# Shaping a Minibinder Against a Head Decoration Protein

Our story began with an arginine on a loop of the target, a head decoration protein from Peptoniphilus. Arginine offers a partner two things: a positively charged tip and a long stem to lean against. Around this one lay strands and loops with aromatic, aliphatic and acidic side chains.

The target, possibly one domain of the full protein, read: MDNLYAKVGEFKADNLINDIAITPVTKSAKIKKASALERGTILSVDAKGYYKKFNAAASGDAAEKPDCILADDVNNPDEDAFAVAYAKGMFNRKALIFDGELSAAAEEILREKGIFLKDNVEVK

The starting minibinder, 64 residues long, read: SKILVEHKGRRFILQIVPLKNKKGEPIYDLYFLDLDTMEQNVIFLPKGDYTEDELIEAFKEFIN

A model of the two together, with the target as the first chain:
Amino acid sequence: MDNLYAKVGEFKADNLINDIAITPVTKSAKIKKASALERGTILSVDAKGYYKKFNAAASGDAAEKPDCILADDVNNPDEDAFAVAYAKGMFNRKALIFDGELSAAAEEILREKGIFLKDNVEVK
Amino acid sequence: SKILVEHKGRRFILQIVPLKNKKGEPIYDLYFLDLDTMEQNVIFLPKGDYTEDELIEAFKEFIN
């Protein structure tokens, strides 16, 4: 008799791990034509619903709120494009791209959305 | 591939997702499932050519 118990148990455990779908929470972000944005760009949304590179230095009526993190590079010279952005996640602060300096208030806005910024111990 | 990770009595399924940016530079995303809460999340790392051991250690540092 083959060791069917051990084989079945191992196979079930491997199947459970391999069959588990781990899907990040994403959203679609409309980007104006003639944009060149890199993966990891913090995006803000304007009054017309277009997403752009977050400018932390904007103030007063032009003040911006960070919304999401661009998941893939965008280069859309001719047409508006829809890009994939992370709506939640844990992000190394040094990997993020934006204008200006990230304030504690901006980080709290991100945290309330489920976007957490941390410093990793080592970066190559 | 998916890896079972145990850290400080907590258990996770970690999926290492190797990617390249448009410049051909290596990028790794870490997707994970917390087996205690069933919550899923992603860890976004700076670009770089990491070993599997370095990626597991980075994961453990993020979830501390």
């Amino acid at each position: 008799m083959d060791n069917l118990y051990a084989k079945v148990g191992e196979f079930k455990a491997d199947n459970l791990i391999n069959d588990i779908a781990i899907t990040p929470v994403t959203k679609s972000a409309k980007i104006k034509k003639a944009s060149a944005l890199e993966r990891g760009t913090i995006l803000s949304v304007d009054a017309k619903g277009y997403y752009k590179k977050f400018n932390a230095a904007a103030s007063g009526d032009a003040a911006e709120k960070p919304d999401c993190i661009l998941a893939d590079d965008v280069n859309n010279p001719d047409e508006d494009a829809f890009a994939v952005a992370y709506a939640k996640g844990m992000f190394n602060r040094k990997a993020l791209i934006f204008d200006g300096e990230l304030s504690a208030a901006a980080e709290e806005i991100l945290r309330e959305k489920g976007i957490f910024l941390k410093d990793n111990v080592e970066v190559k | 591939s998916k890896i079972l990770v145990e850290h400080k009595g907590r258990r996770f399924i970690l999926q290492i997702v190797p990617l390249k940016n448009k410049k051909g530079e290596p990028i790794y995303d870490l997707y994970f499932l917390d087996l205690d809460t069933m919550e899923q999340n992603v860890i976004f790392l700076p670009k770089g050519d990491y070993t599997e051991d370095e990626l597991i250690e980075a994961f453990k540092e993020f979830i501390n």

Every structure and outcome here came from computational prediction, and none was confirmed by experiment.

That arginine, Arg39, faced Ile27 and Asp29 on the binder's third strand. The binder's fourth strand made backbone hydrogen bonds with target Met90 and Asn92, and its helix reached toward the target's C-terminal stretch. Each trial made one or two swaps in the best binder so far, which we called the parent sequence.

## 1. Lys2Pro + Ile27Glu

Carrying Lys2Pro + Ile27Glu, the binder was predicted to attach about as firmly as before. On the first strand, proline lost lysine's hydrogen bonds to the backbone of target Asn18 and Ile20, while Glu27 gained a salt bridge with target Arg39. The effects may have cancelled, or both been small. The parent sequence stood.

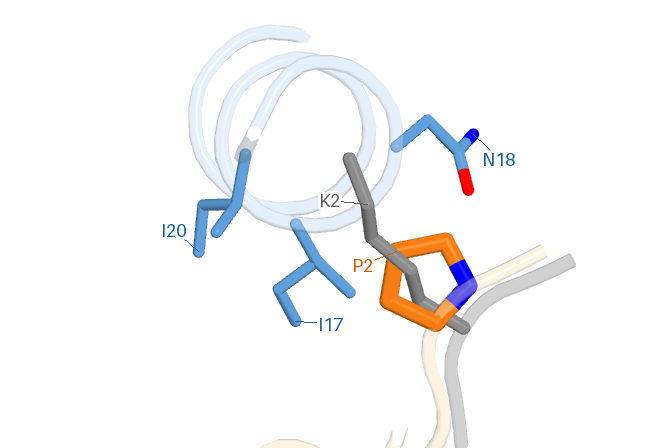
Lys2Pro, with the old side chain in gray, the new one in orange, and target Ile17, Asn18 and Ile20 in blue. Each close-up shows one of several predicted models, with close polar atoms joined by dashes; only those that persist from model to model count as bonds in the text.

## 2. Asp29Gly

With Asp29Gly present, the binder's hold was expected to loosen. The aspartate had formed a salt bridge with target Arg39 and a hydrogen bond with target Tyr86. Glycine had no side chain for either job, a likely explanation, although the variant could not be placed reliably. The aspartate stayed.

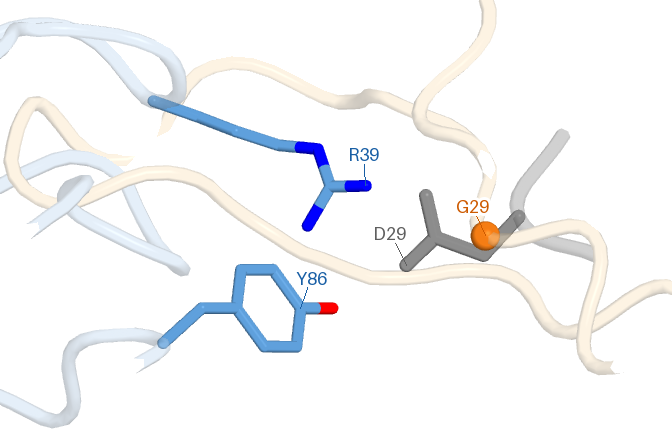
Asp29Gly, laid onto the parent's pose, beside target Arg39 and Tyr86.

## 3. Pro46Ser

Against the parent sequence, Pro46Ser was predicted to make a poorer binder. This loop proline had rested against target Asn92, Ala95 and Val123. The serine variant gave no trustworthy arrangement, so we could only infer that the ring's packing or stiffness mattered. Proline was retained.

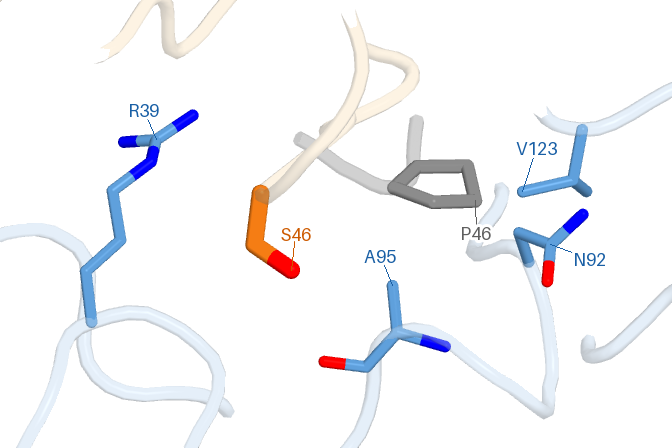
Pro46Ser, overlaid on the parent's pose, with target Asn92, Ala95 and Val123.

## 4. Lys22Arg + Lys23Glu

With Lys22Arg + Lys23Glu, the modelled binder attached with much the same firmness. Binder position 22, in a loop, touched target Asp73 and hydrogen-bonded to it through the backbone, which arginine did just as lysine had. Position 23 found no lasting partner with either charge. Neither swap was kept.

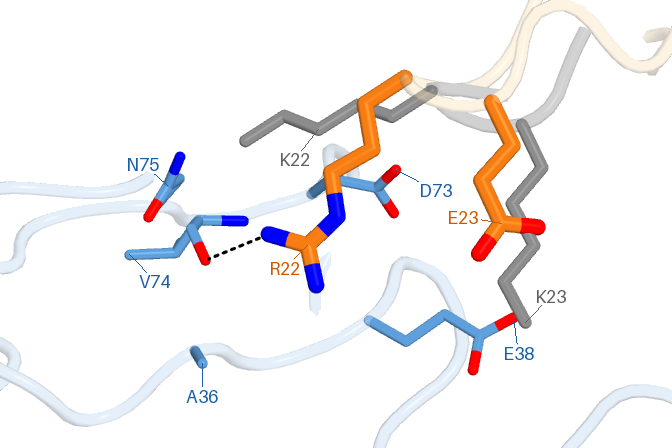
Lys22Arg + Lys23Glu near target Glu38, Asp73 and Asn75.

## 5. Leu33Ala

Given Leu33Ala, the computed hold stayed about level. On the third strand, leucine had covered target Ile20 and Ile22, whereas alanine reached only Ile22. Other contacts came and went, and binder Met38 now met target Ile20, perhaps compensating. The parent sequence was unchanged.

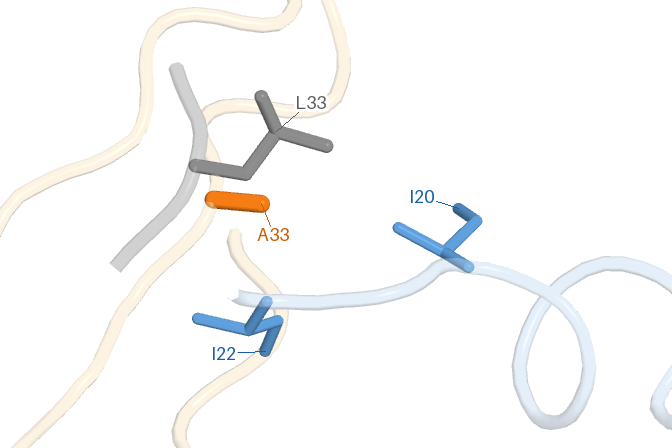
Leu33Ala beside target Ile20 and Ile22.

## 6. Glu54Lys

Glu54Lys was predicted to leave the binder about as good as its parent. The helix lost its salt bridge with target Lys124, and the new lysine merely grazed target Val123. That bridge, at the very end of the target chain, apparently contributed little. The swap was set aside.

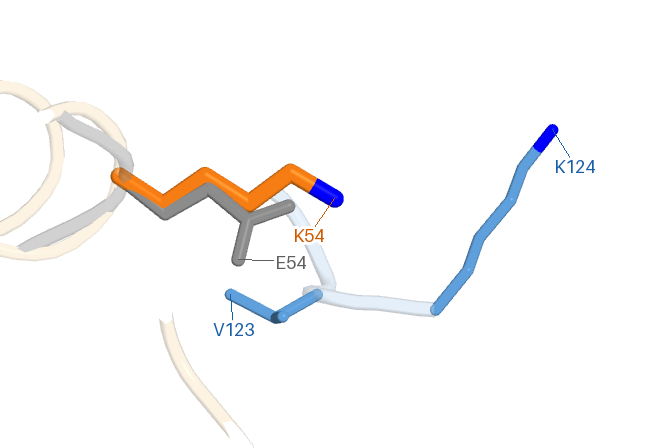
Glu54Lys with target Val123 and Lys124.

## 7. Lys23Leu

Carrying Lys23Leu, the binder was expected to attach with roughly equal firmness. Neither the charged nor the greasy side chain made a persistent contact from this loop position, so the target presumably had little to distinguish. Lysine remained.

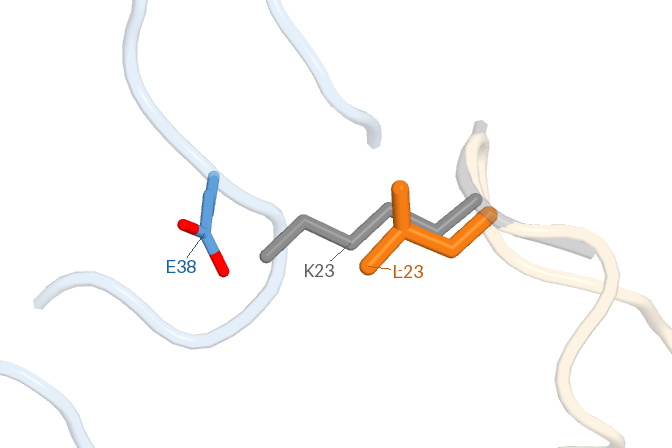
Lys23Leu shown with target Glu38.

## 8. Tyr31His

With Tyr31His in place, the predicted grip was essentially unchanged. On the third strand, histidine lay against target Ile22 and Pro24 just as tyrosine had, suggesting that a smaller ring could cover the same patch. The swap was not adopted.

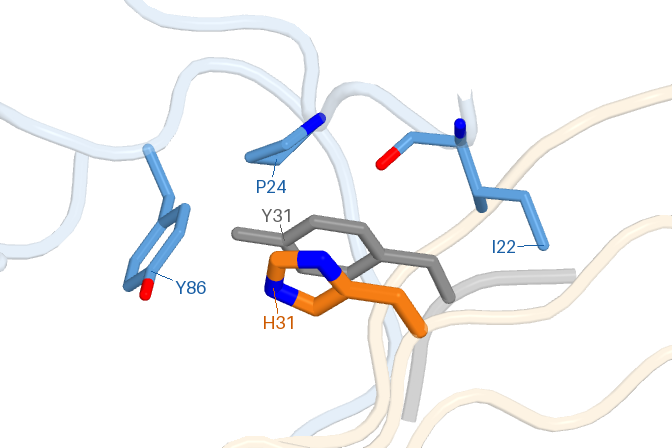
Tyr31His beside target Ile22, Pro24 and Tyr86.

## 9. Ile43His + Phe44Leu

Relative to the parent sequence, Ile43His + Phe44Leu gave a poorer predicted binder. On the fourth strand, Ile43 had touched target Met90, while Phe44 had nestled among target Arg39, Gly40, Tyr86, Phe91 and Ala95. No dependable pose emerged for the variant. Losing the phenyl ring or adding a polar neighbor could each have hurt, and both swaps were dropped.

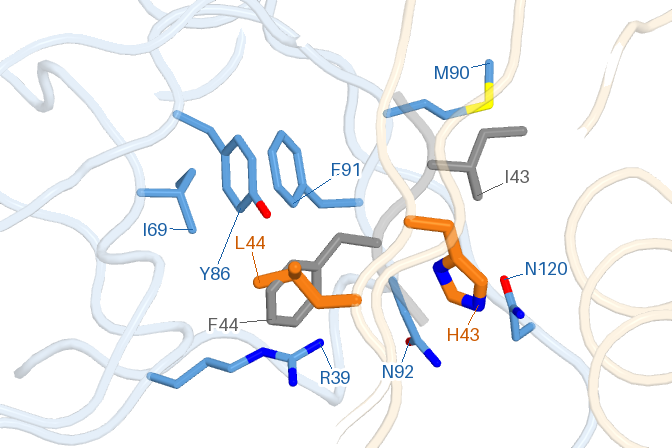
Ile43His + Phe44Leu among target Arg39, Tyr86, Met90, Phe91 and Asn92.

## 10. Tyr50Asn

Bearing Tyr50Asn, the binder was computed to attach about as firmly as its parent. The loop tyrosine had leaned on target Lys124, which the shorter asparagine scarcely reached. Once again, a contact with that terminal lysine looked dispensable. The starting design remained the parent sequence.

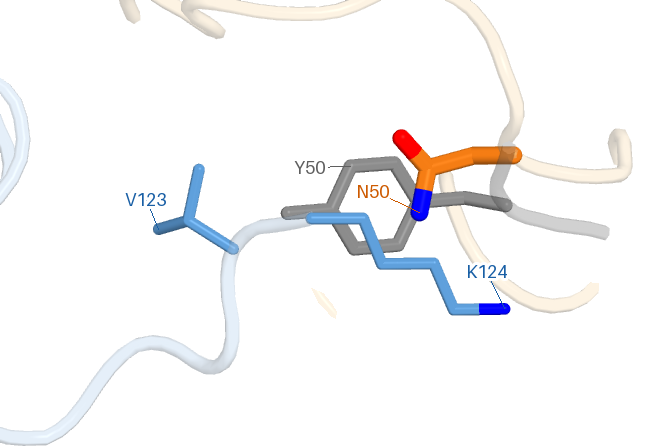
Tyr50Asn near target Val123 and Lys124.

## 11. Ile27Val

With Ile27Val present, the binder's hold was predicted to tighten. Valine sat against target Arg39 as isoleucine had, keeping the branched shape that suits a strand with one less carbon. The contacts did not explain the gain. Val27 entered the parent sequence.

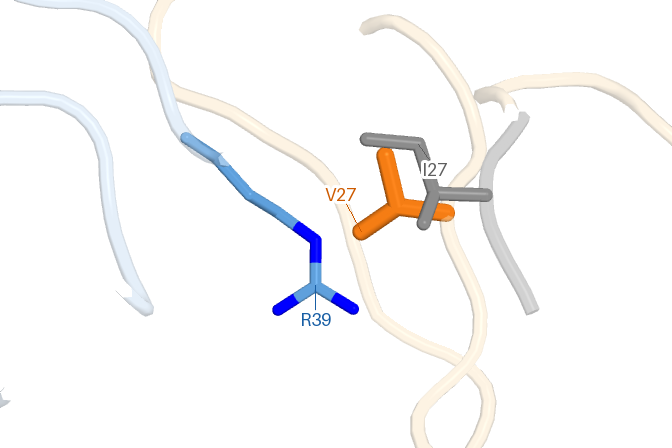
Ile27Val beside target Arg39.

## 12. Phe62Trp

Against this new parent sequence, Phe62Trp was predicted to yield a weaker binder. From the helix, tryptophan still met target Met90, Phe91, Asn92 and Lys118, but no longer Asn120. Its larger double ring may have fitted this surface awkwardly. The swap was discarded.

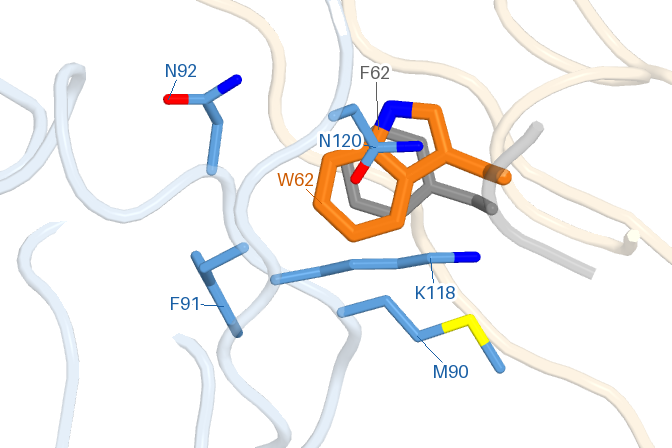
Phe62Trp among target Met90, Phe91, Asn92, Lys118 and Asn120.

## 13. Leu19Lys + Phe62Met

Carrying Leu19Lys + Phe62Met, the binder was expected to attach far more firmly. On the second strand, Leu19 had lacked a steady partner, but lysine formed a salt bridge with target Asp72, despite lying near the like charge of target Arg39. Flexible Met62 kept most of phenylalanine's contacts, exchanging target Asn120 for Val121. This trial alone could not divide the credit. Both swaps were carried forward.

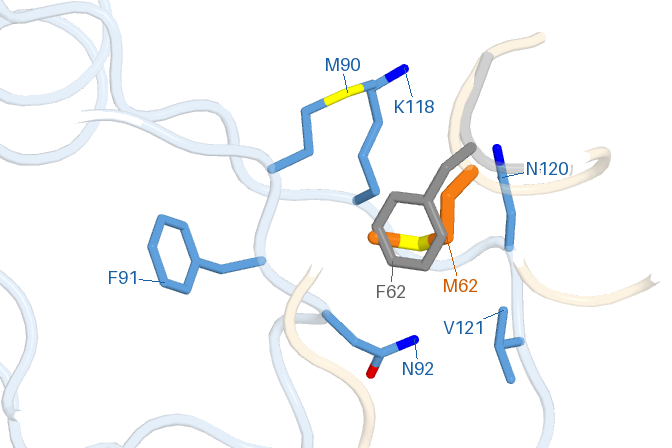
Phe62Met with target Met90, Phe91, Asn92, Lys118, Asn120 and Val121.

## 14. Lys19Phe

Once Lys19Phe was introduced, the modelled hold loosened sharply. Phenylalanine settled against target Arg39 and removed the pairing of like charges, but gave up the salt bridge with target Asp72. That bridge seemed worth much more than the new packing. Lys19 stayed.

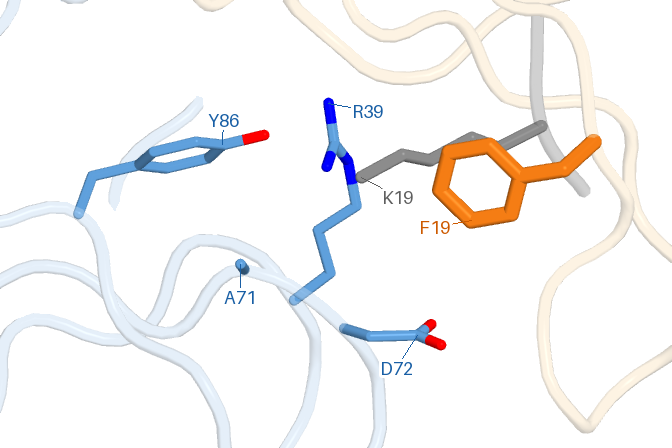
Lys19Phe near target Arg39, Ala71, Asp72 and Tyr86.

## 15. Tyr31Arg

Compared with the parent sequence, Tyr31Arg was predicted to make a better binder. By now, Tyr31 touched target Ile22, Pro24 and Tyr86 and hydrogen-bonded to the last. Arginine kept that bond and the Pro24 contact, while binder Asn41 gained a hydrogen bond to the backbone of target Gly89. A flexible side chain may have let the neighboring strand settle, although other contacts were lost. Arg31 joined the parent sequence.

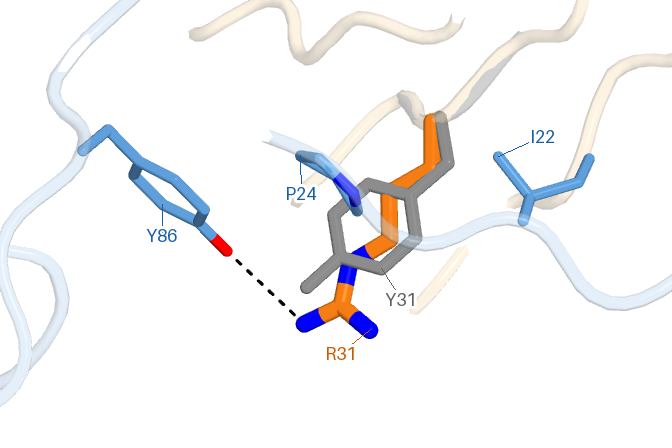
Tyr31Arg beside target Ile22, Pro24 and Tyr86.

## 16. Asp29Ser

With Asp29Ser, the binder was computed to attach far less firmly. Serine still hydrogen-bonded to target Arg39, but the salt bridge and the contacts with target Tyr86 were gone. Together with the glycine result, this suggested that the site needed the carboxylate, which could engage both partners at once. Asp29 was retained.

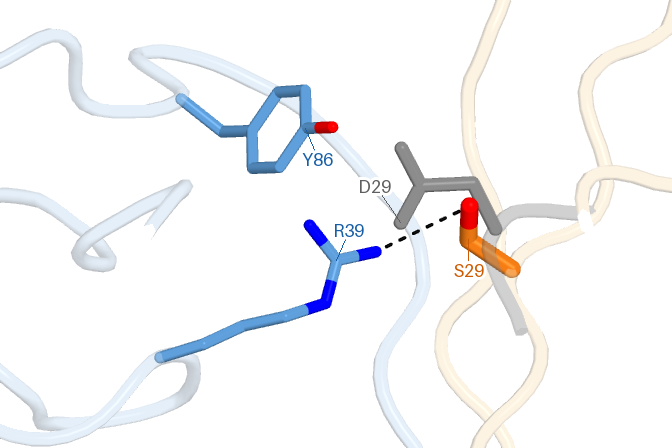
Asp29Ser with target Arg39 and Tyr86.

## 17. Lys2Leu + Ile63Val

Given Lys2Leu + Ile63Val, the predicted grip weakened greatly. Leucine touched target Ile20 but could not reproduce lysine's hydrogen bonds to the target backbone. In the helix, Val63 met target Met90 as isoleucine had. Those lost bonds were a tempting explanation, yet the Lys2Pro variant had shed them without a net penalty, so the cause stayed uncertain. Neither swap was kept.

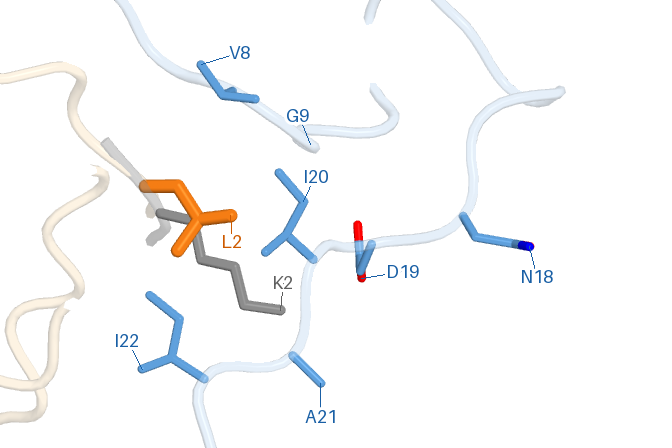
Lys2Leu near target Asn18, Asp19, Ile20 and Ile22.

## 18. Tyr50Arg + Glu61Val

Against the parent sequence, Tyr50Arg + Glu61Val was predicted to leave a much poorer binder. Arg50 only brushed the target's last residues. In the helix, Val61 touched target Asn120 but lacked the earlier backbone hydrogen bond to it. Valine's low helix preference or added positive charge near target Lys124 might have contributed, but the two swaps were not separated. Both were rejected.

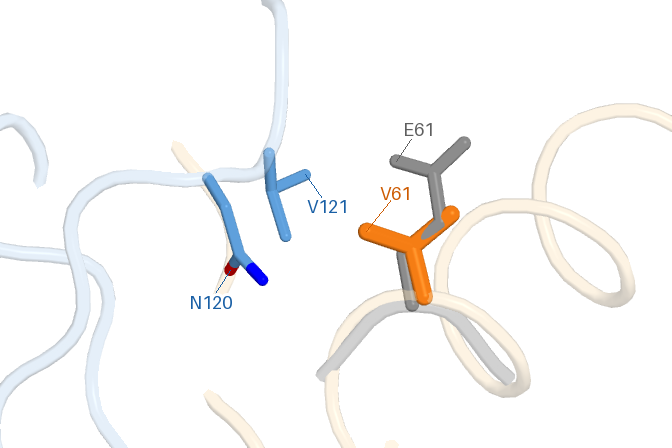
Glu61Val beside target Asn120 and Val121.

## What the target asked of a binder

The best design came from trial 15 and carried Leu19Lys + Ile27Val + Tyr31Arg + Phe62Met. It was predicted to bind far better than the start, with a confidently modelled interface.

Its sequence read: SKILVEHKGRRFILQIVPKKNKKGEPVYDLRFLDLDTMEQNVIFLPKGDYTEDELIEAFKEMIN

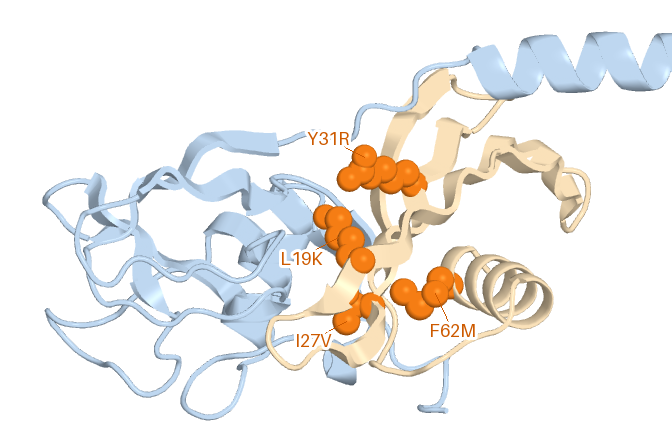
The final complex, with the target in pale blue, the binder in pale orange, and side chains that differ from the start as orange spheres.

The predictions favored carefully placed charges around target Arg39: an aspartate at binder position 29 to engage it and target Tyr86, and a lysine at binder position 19 to reach target Asp72. Nearby, they preferred a compact valine at binder position 27 and an arginine at 31.

They also favored keeping the binder's fourth strand paired with the target backbone, with hydrophobic Ile43 and aromatic Phe44, tested only together, and Pro46 just beyond. At binder position 62, methionine belonged to the best design, though its own share was never isolated, while bulky tryptophan was disfavored.

Binder positions 22, 23, 33 and 54 tolerated the swaps tried. The changes to avoid, by these predictions, were the paired swaps Lys2Leu + Ile63Val and Tyr50Arg + Glu61Val and, most clearly, trading the salt bridge at binder position 19 or 29 for an uncharged contact.